# Antibody contacts on an Oscillospiraceae helix-turn-helix protein

The target is a helix-turn-helix domain-containing protein from Oscillospiraceae, possibly just one domain of it. Its binding site spans helices and adjoining loops, mixing charged side chains with hydrophobic ones.

Target sequence: MKFYEINGKRNLCGDRIREARQKRRLSQSDLCKLLQLRGIMVERDVISRMESGSRIVTDFEAVAIAEVLEVPVLWLLGKE

The binder is an antibody Fv, starting from: VH: EVQLLESGGGLVQPGGSLRLSCAASGFTFDISTMNWVRQAPGKGLEWVSSISPGGSKTYYADSVKGRFTISRDNSKNTLYLQMNSLRAEDTAVYYCAGYDLKRDMDVWGQGTTVTVSS VL: DIQMTQSPSSLSASVGDRVTITCRSSQRILNGLNWYQQKPGKAPKLLIFVASKLHSGVPSRFRGSGSETDFTLTISGLQPEDSATYYCQQGFTYPKTFGGGTKVEIK

Structure prediction before any mutation:
């Protein structure tokens, strides 16, 4: 049941996505639109689940998120 | 009303320089990625450059890399394109464009014309 | 760089027709394909983003489909005001690139 979970999370970056988004004063809907404009087909509720850690964030999603939020990819992944 | 307005176009000799400006009014400028797109007479659209909302990331088409510099001043709601070493093939209408996240709308200026000829 | 090959380069159709424009990318771009409409003397307008989502205010007769490398813009029930040039554009990776355009004329 928890094959893809580490400490109850399905991704490494959810908390940092939220932090970086909030520092930029962007809503989850704003982030959703930025990702869609970059060709990542996600909806607002998907952003919420990424941030809570209940949804996997793929490597190409993480790279796009880091780009649009203007943060280093390693920081987003918790390695800085 | 939301508006992007380009200025700074004109006639210039090959090897010359121009600086384009794009003034935003009513547009949520400081959270939007901004772009320059050009269109040569009778030709299609060509993406030229993009800049992130904070200005920390800049991107260029190969055809302009090293010659053009995109920048922005969020305190003045203004986007810039510094064009150096201009060539005849840079002759085009230059549009600034961005997506207004708060208004959920795509916004383009009317364009400014750059003509590079002897 | 990703090349976008758009076809046809032009077409002529009657009011009420179904028109199909195709766009092919040289590399996989997932759903990172936008469609723009440009009328003579005007700036382009966004029609479709992420291959298939209609931009706000775009009539429902416009439909985007496809993914990865093969994309289609369909206009069902062509109207006189749809006379324009249509461009696809990949925004998935930099540098962003446009297709060559498709001029749609009304007979």
């Amino acid at each position: 049941m928890k094959f893809y979970e580490i400490n109850g999370k399905r991704n490494l970056c959810g908390d940092r996505i939220r932090e970086a988004r909030q520092k930029r004063r962007l809503s989850q809907s704003d982030l959703c639109k930025l990702l869609q404009l970059r060709g990542i087909m996600v909806e607002r509720d998907v952003i919420s689940r990424m941030e809570s850690g209940s949804r996997i964030v793929t490597d190409f999603e993480a790279v796009a998120i880091a780009e649009v939020l203007e943060v280093p990819v390693l920081w987003l992944l918790g390695k800085e | 009303e939301v508006q992007l307005l380009e200025s700074g176009g004109g006639l210039v000799q090959p090897g010359g320089s121009l600086r384009l400006s794009c003034a935003a009014s009513g547009f949520t400028f400081d959270i939007s990625t901004m772009n320059w797109v050009r269109q040569a007479p009778g030709k299609g659209l060509e993406w030229v450059s993009s800049i992130s909302p904070g200005g920390s990331k800049t991107y260029y088409a190969d055809s302009v890399k090293g010659r053009f510099t995109i920048s922005r001043d969020n305190s003045k709601n203004t986007l810039y394109l510094q064009m150096n070493s201009l060539r005849a093939e840079d002759t085009a209408v230059y549009y600034c464009a961005g997506y207004d996240l708060k208004r959920d709308m795509d916004v383009w200026g009317q364009g400014t014309t750059v003509t590079v000829s002897s | 760089d990703i090349q976008m090959t758009q076809s046809p380069s032009s077409l002529s159709a009657s009011v009420g027709d179904r028109v199909t424009i195709t766009c092919r990318s040289s590399q996989r771009i997932l759903n990172g394909l936008n469609w723009y409409q440009q009328k003579p003397g005007k700036a382009p307008k966004l029609l479709i983003f992420v291959a298939s989502k209609l931009h706000s205010g775009v009539p429902s007769r416009f439909r985007g489909s496809g993914s990865e490398t093969d994309f289609t813009l369909t206009i069902s029930g062509l109207q006189p005001e749809d006379s324009a040039t249509y461009y696809c554009q990949q925004g998935f990776t930099y540098p962003k690139t446009f297709g060559g355009g498709t001029k749609v004329e009304i007979k």

Numbering is sequential along each chain. Binder residues carry VH or VL, and all others belong to the target. The structures and outcomes here are a model's predictions, plausible but unverified by experiment. Each variant is built on the current lead, the best design so far, and compared with it.

## The VL surface around target Gln36

The first swap is VL Val50 to Leu, in CDR-L2, where valine rests against target Gln36, Gly39 and Met41. For this variant, binding probably deteriorates. The model finds no reliable placement for it, but a longer side chain may not fit so near the target's backbone.

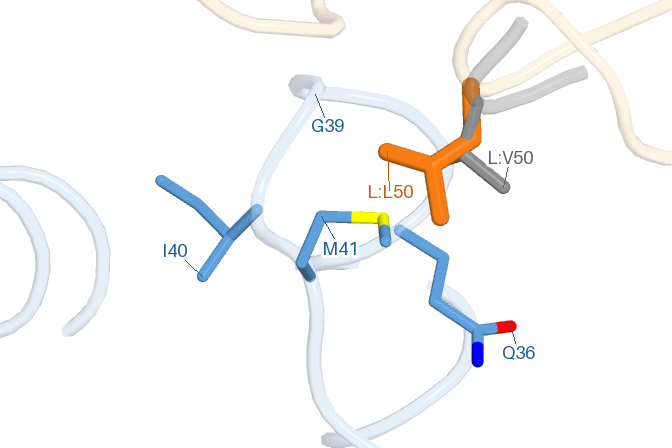
VL Val50 to Leu near target Gln36, Gly39 and Met41, with the old side chain gray, the new one orange and target residues blue. Throughout, dashed lines are the polar contacts of just the one model drawn; the text follows the consensus of the predictions, so the two can differ.

Next door, VL Phe49 to His changes a framework residue that lies against target Gln36. In this binder, the swap is predicted to reduce binding. The docking becomes uncertain, and the smaller, more polar ring may simply cover this surface less well.

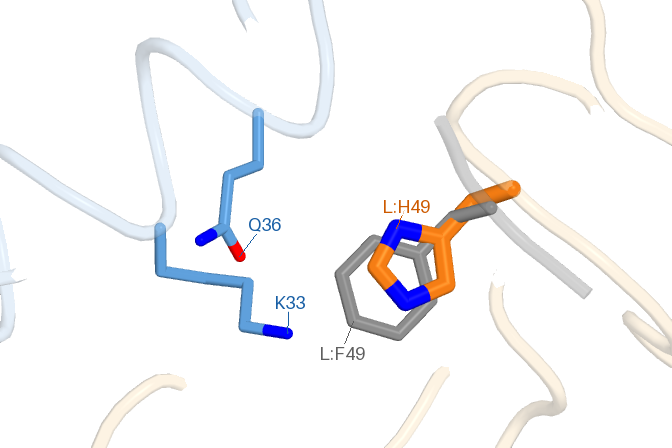
VL Phe49 to His beside target Lys33 and Gln36.

VL Phe49 to Glu replaces the same contact with an acid. Once this swap is made, the binder is expected to grip far more loosely than the current lead. No dependable pose emerges. Losing the ring and partly burying a charge could both be costly, so the starting design remains the lead.

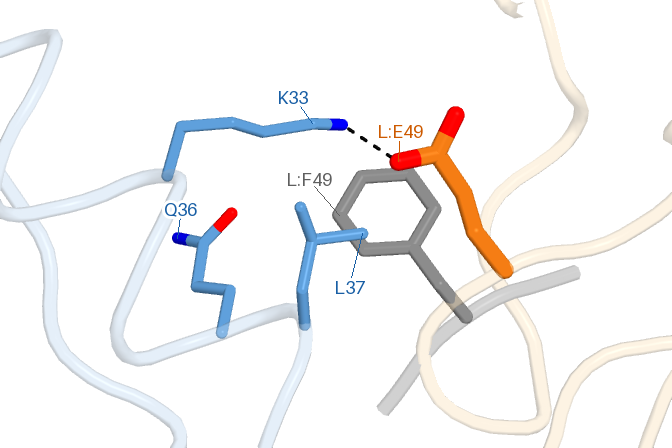
VL Phe49 to Glu with target Lys33, Gln36 and Leu37.

## VH at target Lys33, Glu70 and Asp30

One variant combines VH Tyr99 to Trp and VH Asp104 to Tyr in CDR-H3. The original tyrosine leans on target Lys33 and Leu37, and the aspartate forms a salt bridge with that lysine. With both swaps, predicted affinity falls. The pose is unsettled, and added bulk cannot be separated from lost charge as the cause.

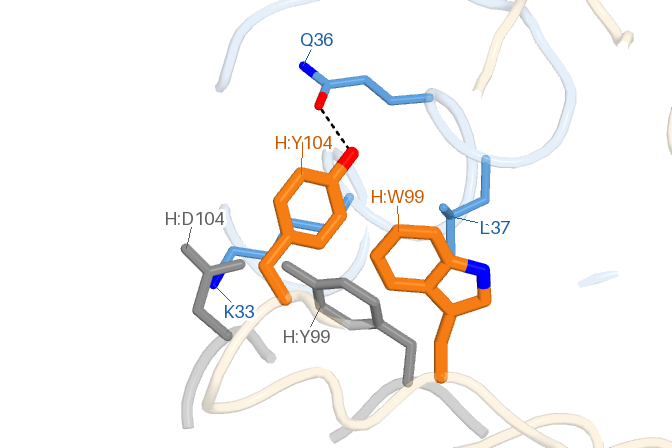
VH Tyr99 to Trp and VH Asp104 to Tyr near target Lys33, Gln36 and Leu37.

In CDR-H2, VH Ser56 to Arg replaces a hydrogen-bond partner of target Glu70. Should it be adopted, the target is expected to be held about equally tightly. The arginine only grazes Glu70, forming no salt bridge, while VH Pro53 comes against that glutamate. These changes may offset one another, and the swap is not kept.

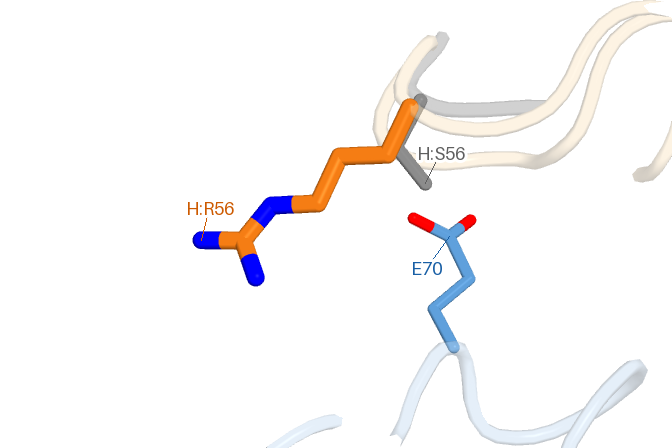
VH Ser56 to Arg beside target Glu70.

VH Asp104 to Gln alters the salt-bridge partner of target Lys33 on its own. Predicted affinity for the target: much worse. The model cannot place this variant with confidence. Glutamine can hydrogen-bond but is neutral, like the earlier tyrosine, which suggests that the negative charge matters here.

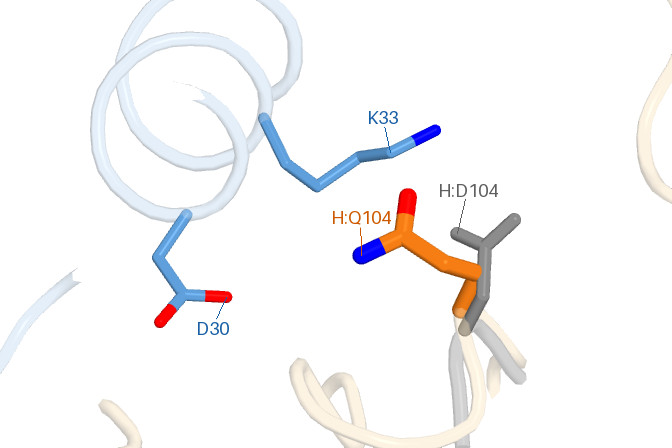
VH Asp104 to Gln, laid onto the earlier design's pose, with target Asp30 and Lys33.

VH Lys102 to Asn changes the CDR-H3 residue that forms a salt bridge with target Asp30. For this variant, binding probably deteriorates sharply. There is no trustworthy pose to inspect, but asparagine lacks both the reach and the charge of lysine. Neither of these neutral replacements is carried forward.

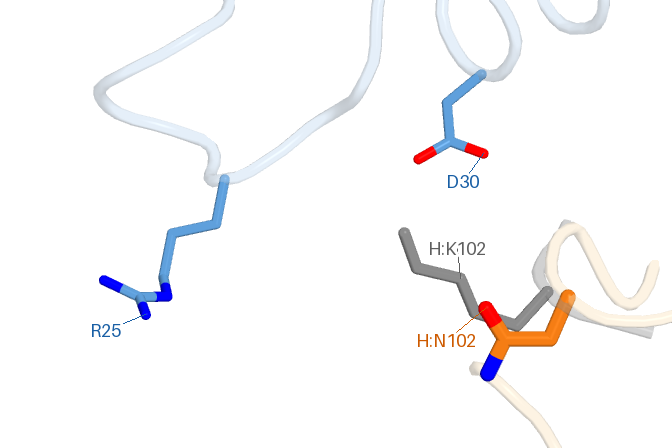
VH Lys102 to Asn, laid onto the earlier design's pose, with target Arg25 and Asp30.

## CDR-L1 at target Gly39

VL Gly32 to Thr adds a side chain where the binder just brushes target Gly39. In this binder, the swap greatly reduces modelled binding. Its orientation on the target is unresolved. A branched residue may crowd the target's loop or distort CDR-L1, so the glycine stays.

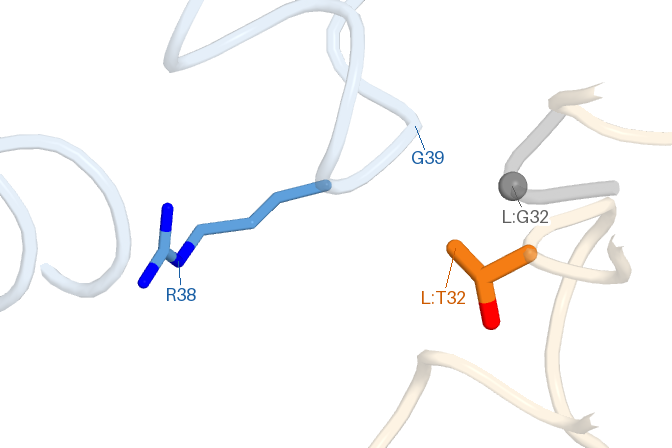
VL Gly32 to Thr near target Arg38 and Gly39.

## The VH loops from target Leu34 to Arg25

VH Leu101 to Ile reshapes a CDR-H3 side chain nestled against target Asp30, Lys33 and Leu34. Once it is made, the binder is predicted to grip more tightly, and this variant becomes the current lead.

Isoleucine keeps the same partners. VH Lys102 now lies against target Asp30 and hydrogen-bonds to the backbone of Arg25, and VH Pro53 meets Glu70. Meanwhile, VH Ile31 leaves target Leu26, and the backbones of VL Gly91 and VL Phe92 lose their hydrogen bonds to Arg38. Branching nearer the backbone may seat CDR-H3 well enough to outweigh those losses.

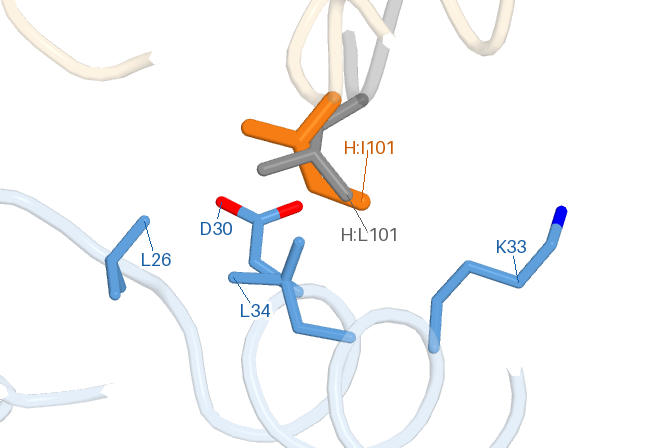
VH Leu101 to Ile among target Leu26, Asp30, Lys33 and Leu34.

VH Ser52 to Pro removes a CDR-H2 hydroxyl from a residue that touches and hydrogen-bonds to target Glu70. With this swap, predicted affinity rises, and it joins the lead. Proline still contacts Glu70, as VH Pro53 moves off it. The backbones of VH Gly55 and VH Ser56 now hydrogen-bond to the glutamate, and the serine also rests against it. Proline may stiffen the loop into a shape that cups the carboxylate.

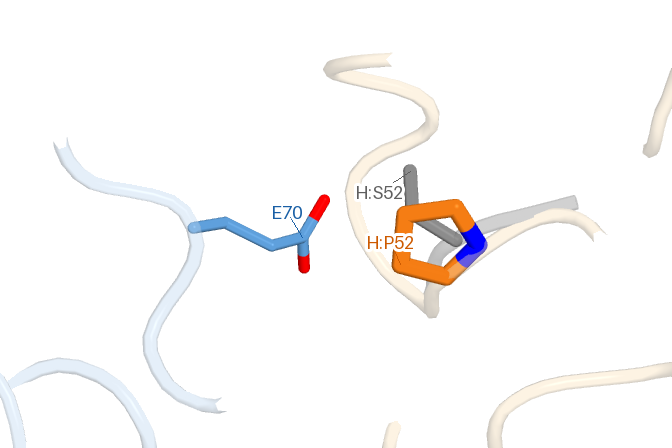
VH Ser52 to Pro beside target Glu70.

Further along CDR-H2, VH Tyr59 to Val shortens a residue that only skims target Glu67. Should it be adopted, the target is expected to be held more weakly. Valine makes no lasting target contact, but so faint a loss hardly explains the result. The tyrosine is retained.

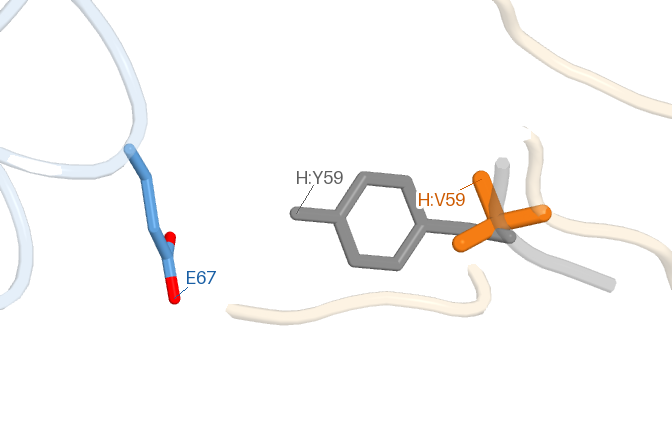
VH Tyr59 to Val with target Glu67.

In CDR-H1, VH Asp30 to Ser replaces a residue that, in the current lead, forms a salt bridge with target Arg25. Predicted affinity for the target: far lower. Serine keeps no stable contact, the binder shifts, and VH Lys102 loses its hydrogen bond to the Arg25 backbone. The charge pair appears to anchor this edge of the interface, and the aspartate stays.

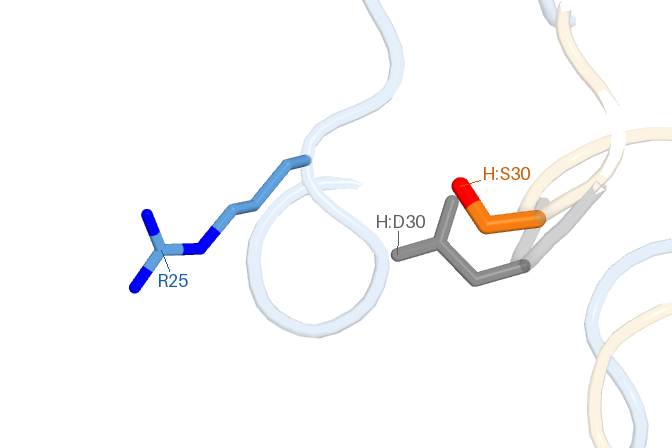
VH Asp30 to Ser near target Arg25.

## Target Arg24 and the central helix

The next variant pairs VH Pro53 to Ser with VL Gly91 to Ala. The proline sits against target Arg24, and the glycine, in CDR-L3, lightly touches Arg38. For this variant, binding probably improves, and both swaps enter the lead.

VH Ser53 hydrogen-bonds to target Arg24 and Glu70, also engaging Glu70 through its backbone, and the VH Ile31 backbone gains a bond to Arg24. VH Gly55 and VH Ser56 give up their hydrogen bonds to Glu70. VL Ala91 merely brushes target Leu37 and Arg38. The serine's bridging role is a plausible explanation, but neither swap is tested alone.

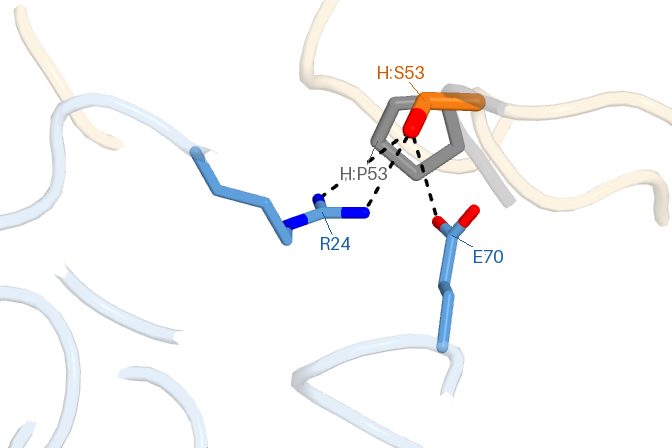
VH Pro53 to Ser with target Arg24 and Glu70.

VH Ser53 to Gln comes together with VH Ile101 to Ala, replacing the link between target Arg24 and Glu70 and the packing against Asp30, Lys33 and Leu34. In this binder, the pair is predicted to reduce binding steeply, and the lead is unchanged.

Glutamine lies along target Arg24 and bonds to its backbone, but holds Glu70 only through its own backbone. Alanine no longer reaches Lys33. VH Ile31, VH Tyr99 and VH Lys102 lose hydrogen bonds to Arg24, Lys33 and Arg25, respectively. Restored contacts at target Leu26 and Glu70 seem not to compensate. Thinner packing, the altered polar network or both could be responsible.

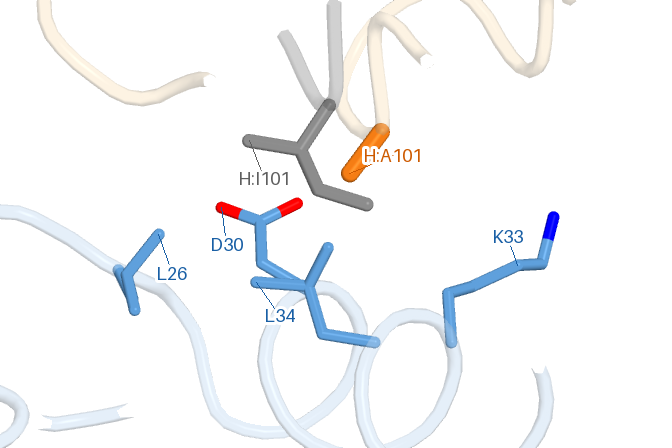
VH Ile101 to Ala among target Leu26, Asp30, Lys33 and Leu34.

## VL at target Met41 and Gln36

VL Asn31 to Phe changes a CDR-L1 residue in glancing contact with target Gly39 and Met41. Once it is made, the binder is expected to grip about as tightly as the current lead. The ring settles against Met41, perhaps too near the rim to add much, and the swap is not kept.

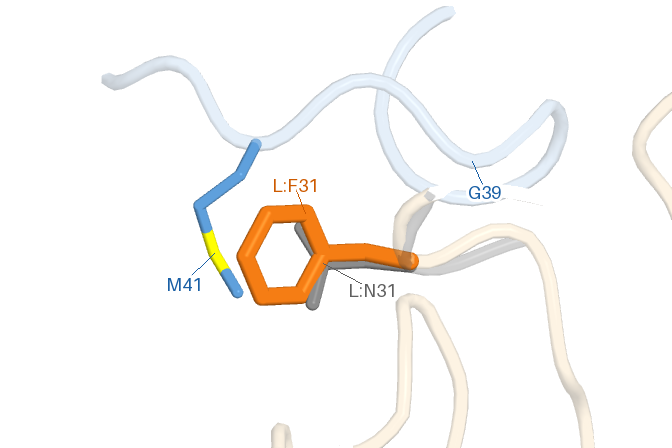
VL Asn31 to Phe near target Gly39 and Met41.

VL Phe49 to Tyr adds a hydroxyl to a ring that now covers target Lys33, Gln36 and Leu37. With this swap, predicted affinity stays about where it was, so phenylalanine remains. Tyrosine touches the same residues. Taken with histidine and glutamate, this suggests that the position needs a broad, mostly nonpolar ring.

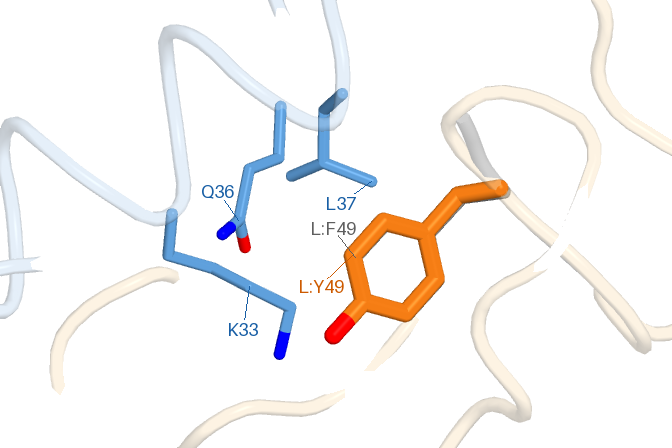
VL Phe49 to Tyr against target Lys33, Gln36 and Leu37.

## The resulting interface

The best design carries VH Ser52 to Pro, VH Pro53 to Ser, VH Leu101 to Ile and VL Gly91 to Ala. Its interface is confidently modelled, and it is predicted to bind far better than the starting design.

Final sequences: VH: EVQLLESGGGLVQPGGSLRLSCAASGFTFDISTMNWVRQAPGKGLEWVSSIPSGGSKTYYADSVKGRFTISRDNSKNTLYLQMNSLRAEDTAVYYCAGYDIKRDMDVWGQGTTVTVSS VL: DIQMTQSPSSLSASVGDRVTITCRSSQRILNGLNWYQQKPGKAPKLLIFVASKLHSGVPSRFRGSGSETDFTLTISGLQPEDSATYYCQQAFTYPKTFGGGTKVEIK

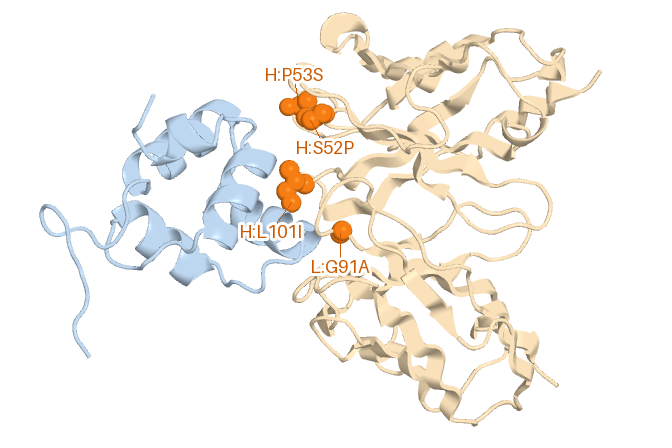
The whole final complex, with the target pale blue, the binder pale orange and side chains that differ from the start as orange spheres.

The predictions favor charge pairing along the site: acids at VH positions 30 and 104 for target Arg25 and Lys33, and VH Lys102 for target Asp30. Around target Lys33, Leu34 and Leu37, they favor close packing, with isoleucine over leucine at VH position 101 and VH Tyr99 alongside. Target Glu70 appears to suit backbone hydrogen bonds from a CDR-H2 containing VH Pro52, with the small, polar VH Ser53 probably helping by also reaching Arg24.

Near target Gln36 and Gly39, the model favors phenylalanine or tyrosine at VL position 49, a compact VL Val50 and a bare VL Gly32. VL Lys53 pairs with target Glu43, while VL Lys96 sits near the like-charged target Arg38; neither is tested. The predictions argue against neutralizing the VH salt bridges, crowding target Gly39, shortening VH Tyr59, or putting a smaller polar or acidic residue in place of VL Phe49.